# Fitting a helical minibinder to a bacterial DUF5615 protein

The site on this bacterial DUF5615 domain-containing protein poses a mixed chemical problem. One helix presents acidic side chains beside polar and nonpolar ones, while nearby loops carry aromatic rings and an arginine. A binder that covers such a surface displaces water, and it must compensate the polar groups that it buries.

Target sequence: MKLLFDENISYRVAKKLEPVTECLHVSRSGLKMPAKDAQIWNFAKKNNYIIVTFDEDFEDMSNLYGFPPKVILLRFGNSSTQELVEKLTFKLPEIKQFYDSEVYGLLEMF

Starting minibinder, 72 residues: NVLEKVEEFLAEYKKGKISLEDLLKFQNDFRKEFREYIREKAKGENRERIRKRLLREFRELLRELVEEYAKQ

In silico complex, binder last:
Amino acid sequence: MKLLFDENISYRVAKKLEPVTECLHVSRSGLKMPAKDAQIWNFAKKNNYIIVTFDEDFEDMSNLYGFPPKVILLRFGNSSTQELVEKLTFKLPEIKQFYDSEVYGLLEMF
Amino acid sequence: NVLEKVEEFLAEYKKGKISLEDLLKFQNDFRKEFREYIREKAKGENRERIRKRLLREFRELLRELVEEYAKQ
């Protein structure tokens, strides 16, 4: 299970989650930054990442193209880096269930 | 059309308690039909505008079920 955080999520979130789960921030992906949504989508698909994002554009892409890649859409309100790390850590069992599903490709977290 | 089917299905789910499995099944059941629908409707010189509108409408309908689930 590998998580890819898009550019709208702080790199520090990815750094703080590395000890707990395998993850990557898109700024470290090797993609030319700023990366377009389609490039992030194709990178996640090719490399077996779940996209973690606040951006409804990835929800639209999931509805249009299906999975892979899977998408986790964050619907939290404004959150500090530490708050987001804590929320994601608490929800890792749910994320693992979602990862294991062969039927569902979009998870909304609120 | 598929959007009308989604609206009708959403109305049925709102009559009872919605499980997480119901929410995920509903979303999954209509994605395939929606992809075919959008492919058929989003054609011609306005295809990107039509696609964007239909994607927004579909997303808003799915979100209504999520919001109903969250309230229970």

Every structure and outcome here is a computed prediction, untested by experiment. Each design makes one swap in the binder and is compared with the reference, meaning the best design so far. The starting minibinder is the first reference.

## Design 1: R35M

Binder R35, on helix 2, rests against target L64. With methionine here, the design ranks lower and the reference stands. No reliable binding pose emerges. Methionine is long and suits a leucine neighbour, so arginine probably supplies more than nonpolar contact.

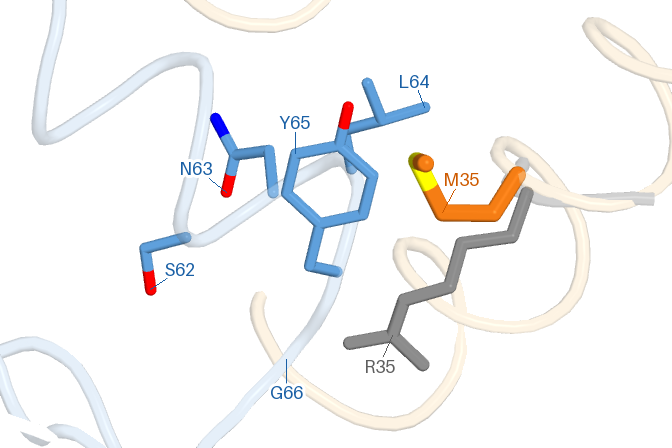
R35M laid onto the reference pose, with the old side chain gray, the new one orange and target S62 to G66 blue. Dashes in these pictures mark polar contacts in a single prediction; the text counts only contacts that most of the models share.

## Design 2: K25E

Binder K25, on helix 2, only grazes target Y104. Reversing its charge ranks lower, and the binder's placement becomes uncertain. So faint a contact explains little, although added negative charge may be unwelcome near an acidic site.

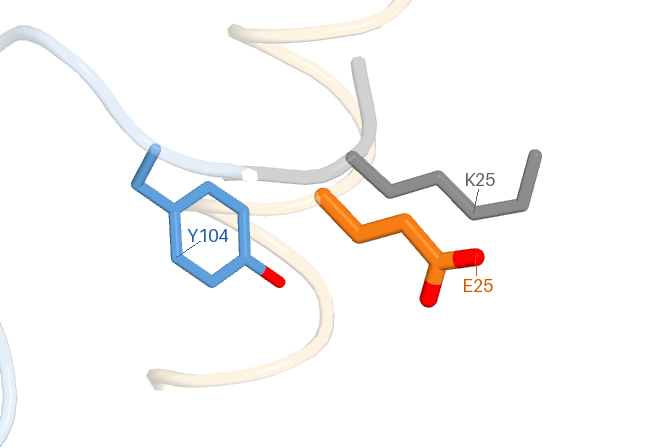
K25E beside target Y104.

## Design 3: R59A

From helix 3, binder R59 lies against target E56 and E59 and forms salt bridges with E56 and D60. The modelled interface deteriorates with alanine. No dependable pose remains, probably because a methyl group can neither reach these carboxylates nor offset their charge.

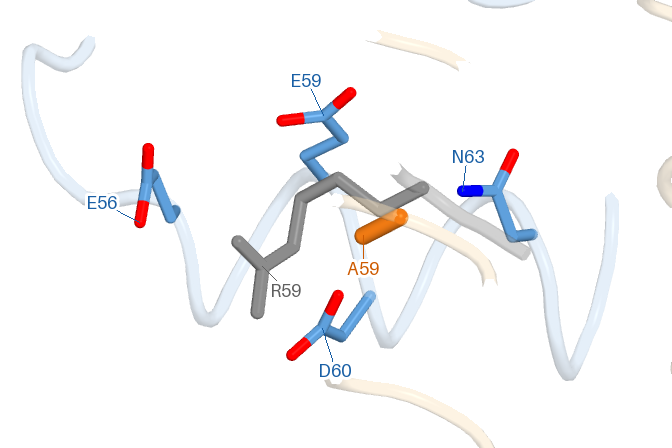
R59A laid onto the reference pose, near target E56, E59, D60 and N63.

## Design 4: R31G

Binder R31, on helix 2, hydrogen-bonds to target N63 and touches both N63 and L106. The glycine design ranks lower and cannot be placed with confidence. Loss of the polar side chain is a likely cause, and glycine may also loosen the helix.

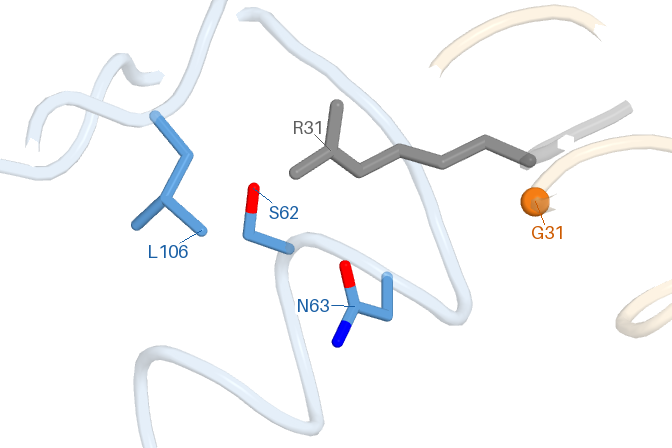
R31G laid onto the reference pose, near target S62, N63 and L106.

## Design 5: R63P

Binder R63, on helix 3, forms salt bridges with target E56, E59 and E108 while lying against the like-charged target R75. Proline ranks lower, so the starting design remains the reference. The pose is unresolved. Proline removes both the charge and a backbone hydrogen-bond donor that the helix uses, and either loss could be responsible.

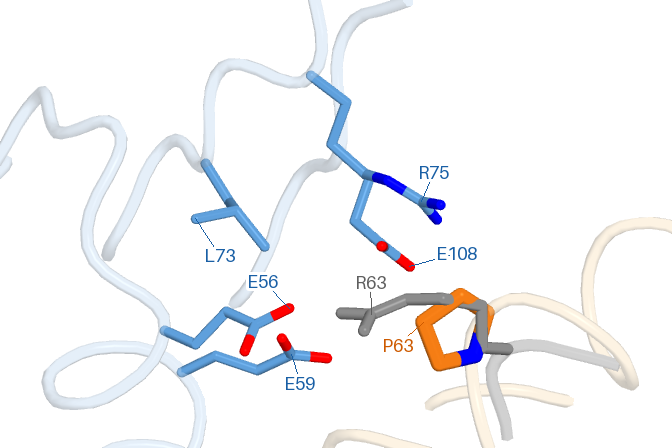
R63P laid onto the reference pose, near target E56, E59, R75 and E108.

## Design 6: A70L

Binder A70, near the end of helix 3, makes no consistent contact with the target. With leucine the modelled interface improves, and this design becomes the reference. L70 reaches target F110, which binder V66 already touches. Covering more of this nonpolar ring probably outweighs an accompanying loss of contact between binder R31 and target L106.

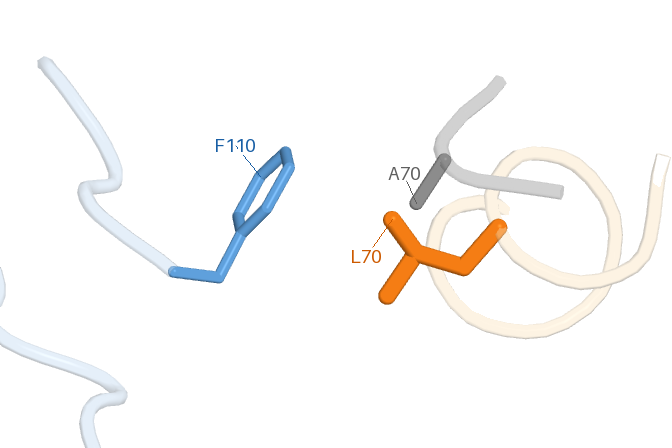
A70L beside target F110.

## Design 7: R35S

In the reference carrying A70L, binder R35 touches target L64 and hydrogen-bonds to the backbone of target S62 and N63. A swap to serine ranks lower and leaves no clear pose. Serine can donate a hydrogen bond, but it is probably too short to reach that backbone.

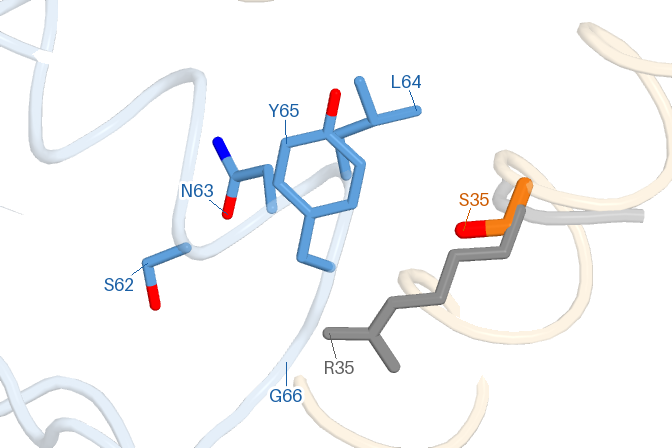
R35S laid onto the reference pose, facing target S62 to G66.

## Design 8: R35Q

Glutamine now replaces binder R35 opposite target S62, N63 and L64. This design ranks far lower, without a trustworthy pose. Although longer than serine, glutamine offers only a neutral amide, which apparently cannot stand in for the charged, farther-reaching guanidinium group.

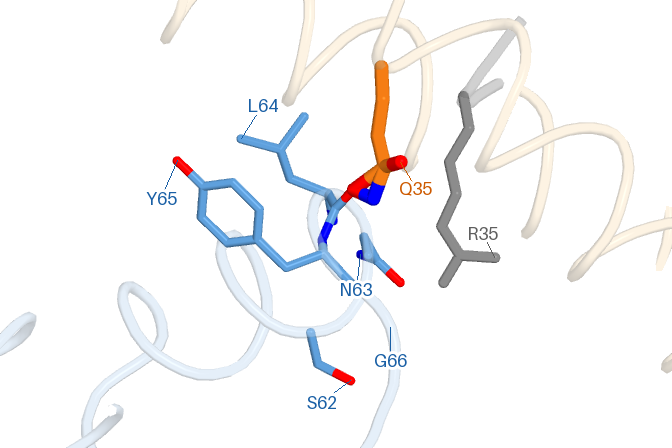
R35Q facing target S62 to G66.

## Design 9: L55P

Binder L55, on helix 3, sits against target D60 and L64. With proline, the modelled interface deteriorates sharply and the binder finds no settled position. The swap removes a large nonpolar side chain and may distort the helix that carries binder R59 and R63. The two effects cannot be separated here.

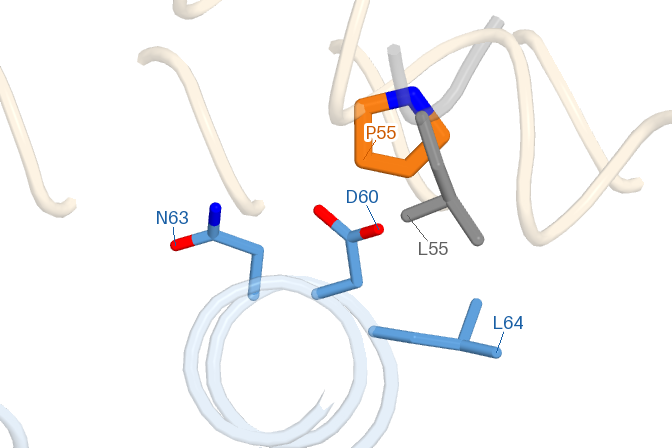
L55P laid onto the reference pose, near target D60, N63 and L64.

## Design 10: R35M

Methionine again replaces binder R35, which meets target L64 and the backbone of S62 and N63, this time with A70L present. The design ranks far lower than the reference, and its pose is uncertain. Methionine's side chain donates no hydrogen bonds, and the added leucine apparently cannot compensate.

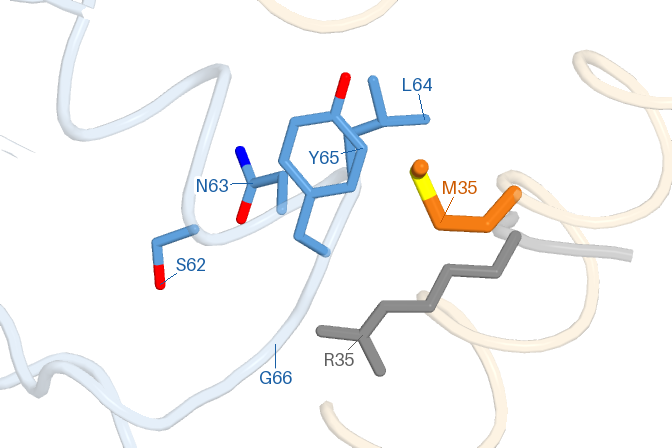
R35M laid onto the pose of the A70L reference, facing target S62 to G66.

## Design 11: R35T

Threonine takes the place of binder R35, the partner of target S62, N63 and L64. The result ranks far lower and gives no reliable complex. Threonine probably shares serine's lack of reach, and its branching near the backbone is also poorly suited to a helix.

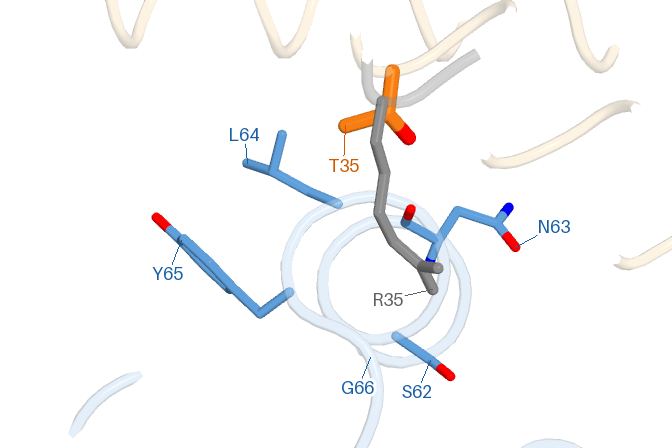
R35T laid onto the reference pose, facing target S62 to G66.

## Design 12: L62T

Binder L62, on helix 3, makes only marginal contact with target N63. The threonine design ranks lower, with no well-defined pose, so the A70L reference stands. Direct contact hardly accounts for this. A smaller, polar, branched residue may weaken the helix or its packing within the binder.

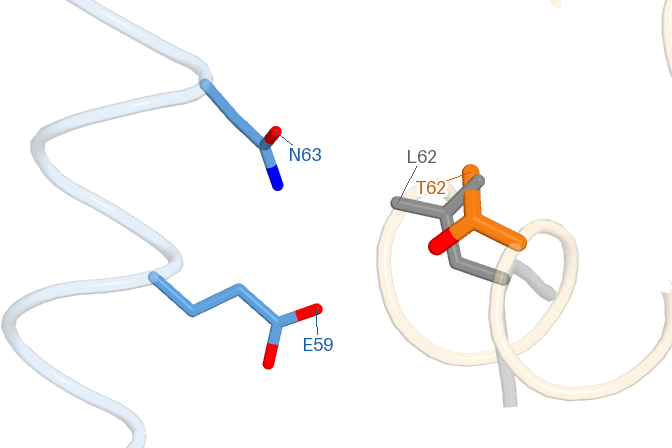
L62T near target E59 and N63.

## Design 13: F30K

Binder F30, on helix 2, has no persistent contact with the target. With lysine the design ranks far higher, and F30K+A70L becomes the reference. K30 has no regular target partner either, so contacts do not explain the gain. The added positive charge may complement the acidic site from a distance, or removing the ring may alter how the binder's helices sit together.

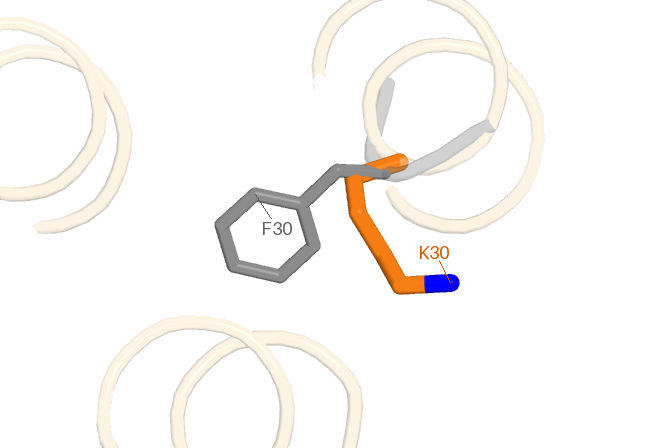
F30K, with no target residue close enough to be drawn.

## Design 14: Y13M

Binder Y13 lies on helix 1, outside the interface. Methionine ranks higher and is carried forward, making Y13M+F30K+A70L the reference. M13 also lacks a stable target contact. The effect is presumably indirect, perhaps through a flexible side chain fitting more easily within the binder's fold.

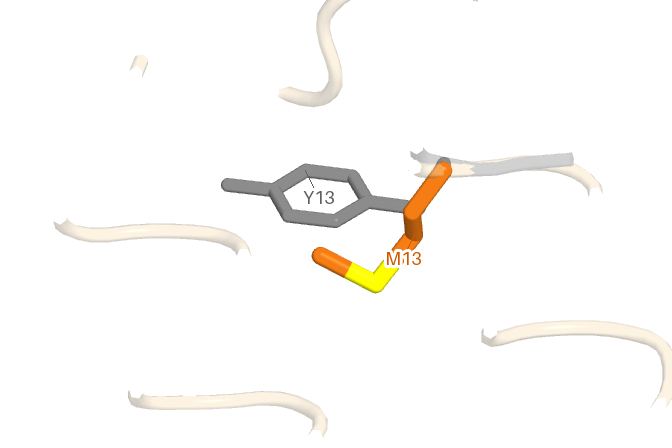
Y13M, with no target residue near enough to show.

## Design 15: R35N

Binder R35 now lies against target N63, L64 and Y65 and retains its hydrogen bonds to the backbone of S62 and N63. The modelled interface deteriorates greatly with asparagine, leaving no convincing pose. As with glutamine, a neutral amide on a shorter arm seems unable to do arginine's work.

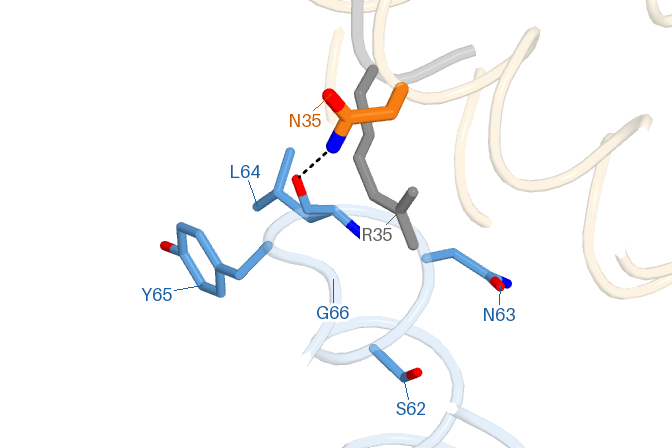
R35N facing target S62 to G66.

## Design 16: E7R

Binder E7, on helix 1, has no consistent target partner. The arginine design ranks about the same, and the swap is not kept. R7 likewise stays out of the interface, and the result suggests that making the binder more positive is not sufficient in itself.

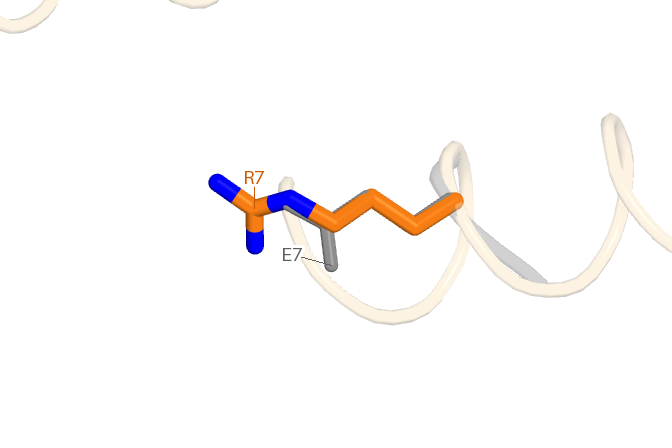
E7R, with no target residue within drawing distance.

## Design 17: N28Y

Binder N28, on helix 2, hydrogen-bonds to the backbone of target V103 and touches target Y104. Tyrosine ranks far lower. Y28 lies against both residues, but the hydrogen bond is gone. Binder R31 also loses its packing against target N63, and binder R35 its contact with target Y65. The bulky ring may therefore both remove a polar anchor and shift helix 2.

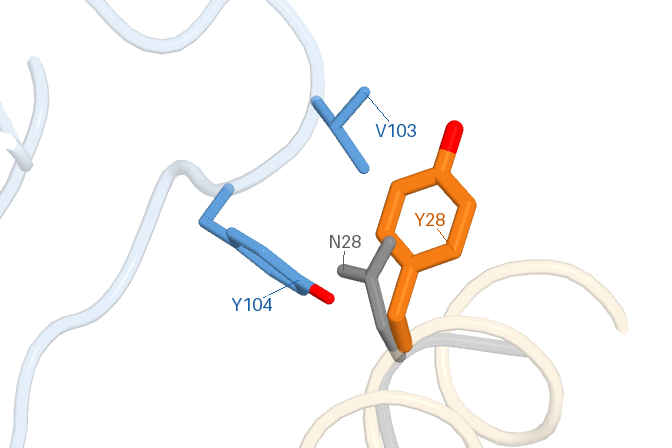
N28Y beside target V103 and Y104.

## Design 18: R31L

In the reference, binder R31 touches target N63 and hydrogen-bonds to it. The leucine design ranks far lower and has no dependable placement. Leucine, unlike glycine, favors helices, so the simplest inference from both swaps is that the long, charged hydrogen-bond donor itself matters.

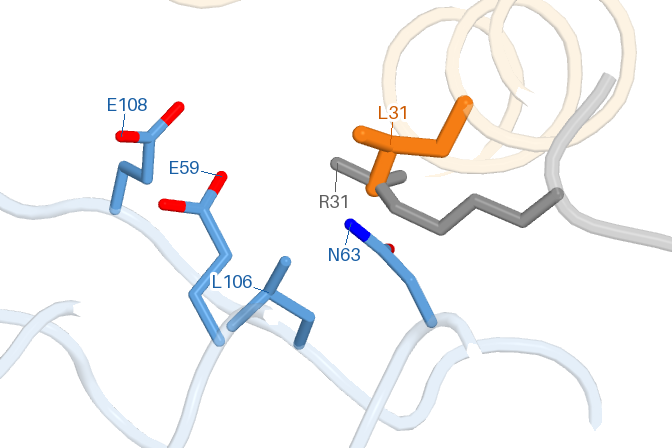
R31L near target E59, N63, L106 and E108.

## Design 19: L70A

Binder L70 rests on target F110, and this swap restores the starting alanine. The design ranks lower, so leucine stays. A70 makes no lasting target contact. Elsewhere, binder R35 trades packing against target N63 for G66, and binder R63 regains a salt bridge with target E108. These adjustments apparently do not make up for the lost cover on F110.

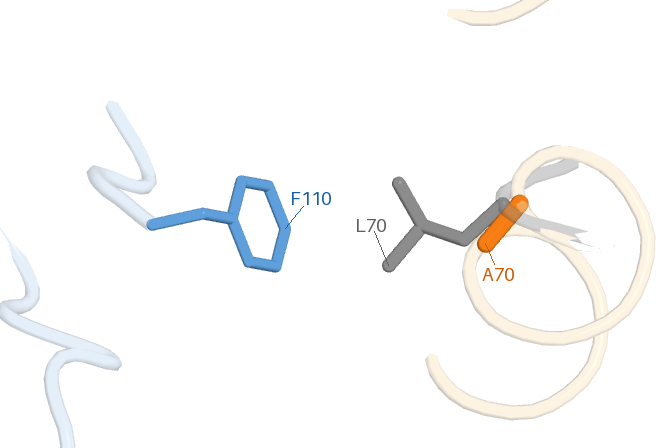
L70A beside target F110.

## What this target wants from a binder

The best design is design 14, Y13M+F30K+A70L. It ranks far higher than the start, and its interface is predicted with confidence.

Its sequence: NVLEKVEEFLAEMKKGKISLEDLLKFQNDKRKEFREYIREKAKGENRERIRKRLLREFRELLRELVEEYLKQ

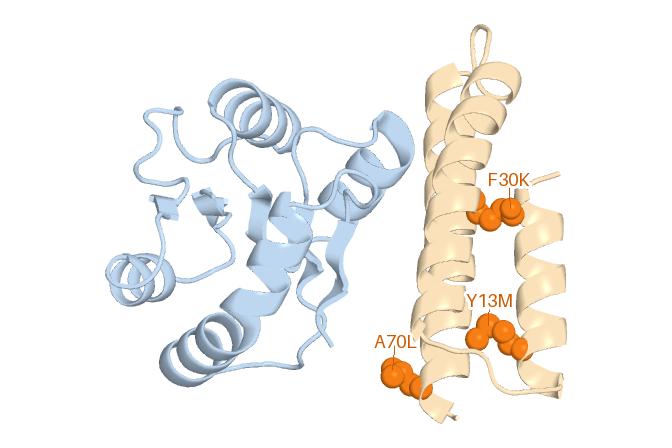
The whole final complex, with the target pale blue, the binder pale orange and the side chains changed by Y13M+F30K+A70L as orange spheres.

The predictions favor an interface carried by binder helices 2 and 3. Helix 2 supplies hydrogen bonds: R35 to the backbone of target S62 and N63, R31 to target N63, and the compact N28 to the backbone of target V103. Helix 3 supplies positive charge, with R59 pairing with target E56 and D60, and R63 with target E56 and E59. The case for R63 is less certain, since proline is its only tested replacement.

Around this polar centre, the predictions favor nonpolar cover. Binder V66 and L70 meet target F110, and leucine outranks alanine at position 70 in both comparisons. Binder I38 and L55 meet target L64, binder L24 meets target Y104, and binder F58 lies against target N63, although positions 24, 38, 58 and 66 are never varied. Outside the interface, binder K30 and M13 are favored for reasons the contacts do not reveal.

The swaps to avoid, on these predictions, are shorter, neutral replacements for the binder's interface arginines, a bulky ring at position 28, an acid at 25, threonine at 62, and proline or glycine at contact positions within its helices.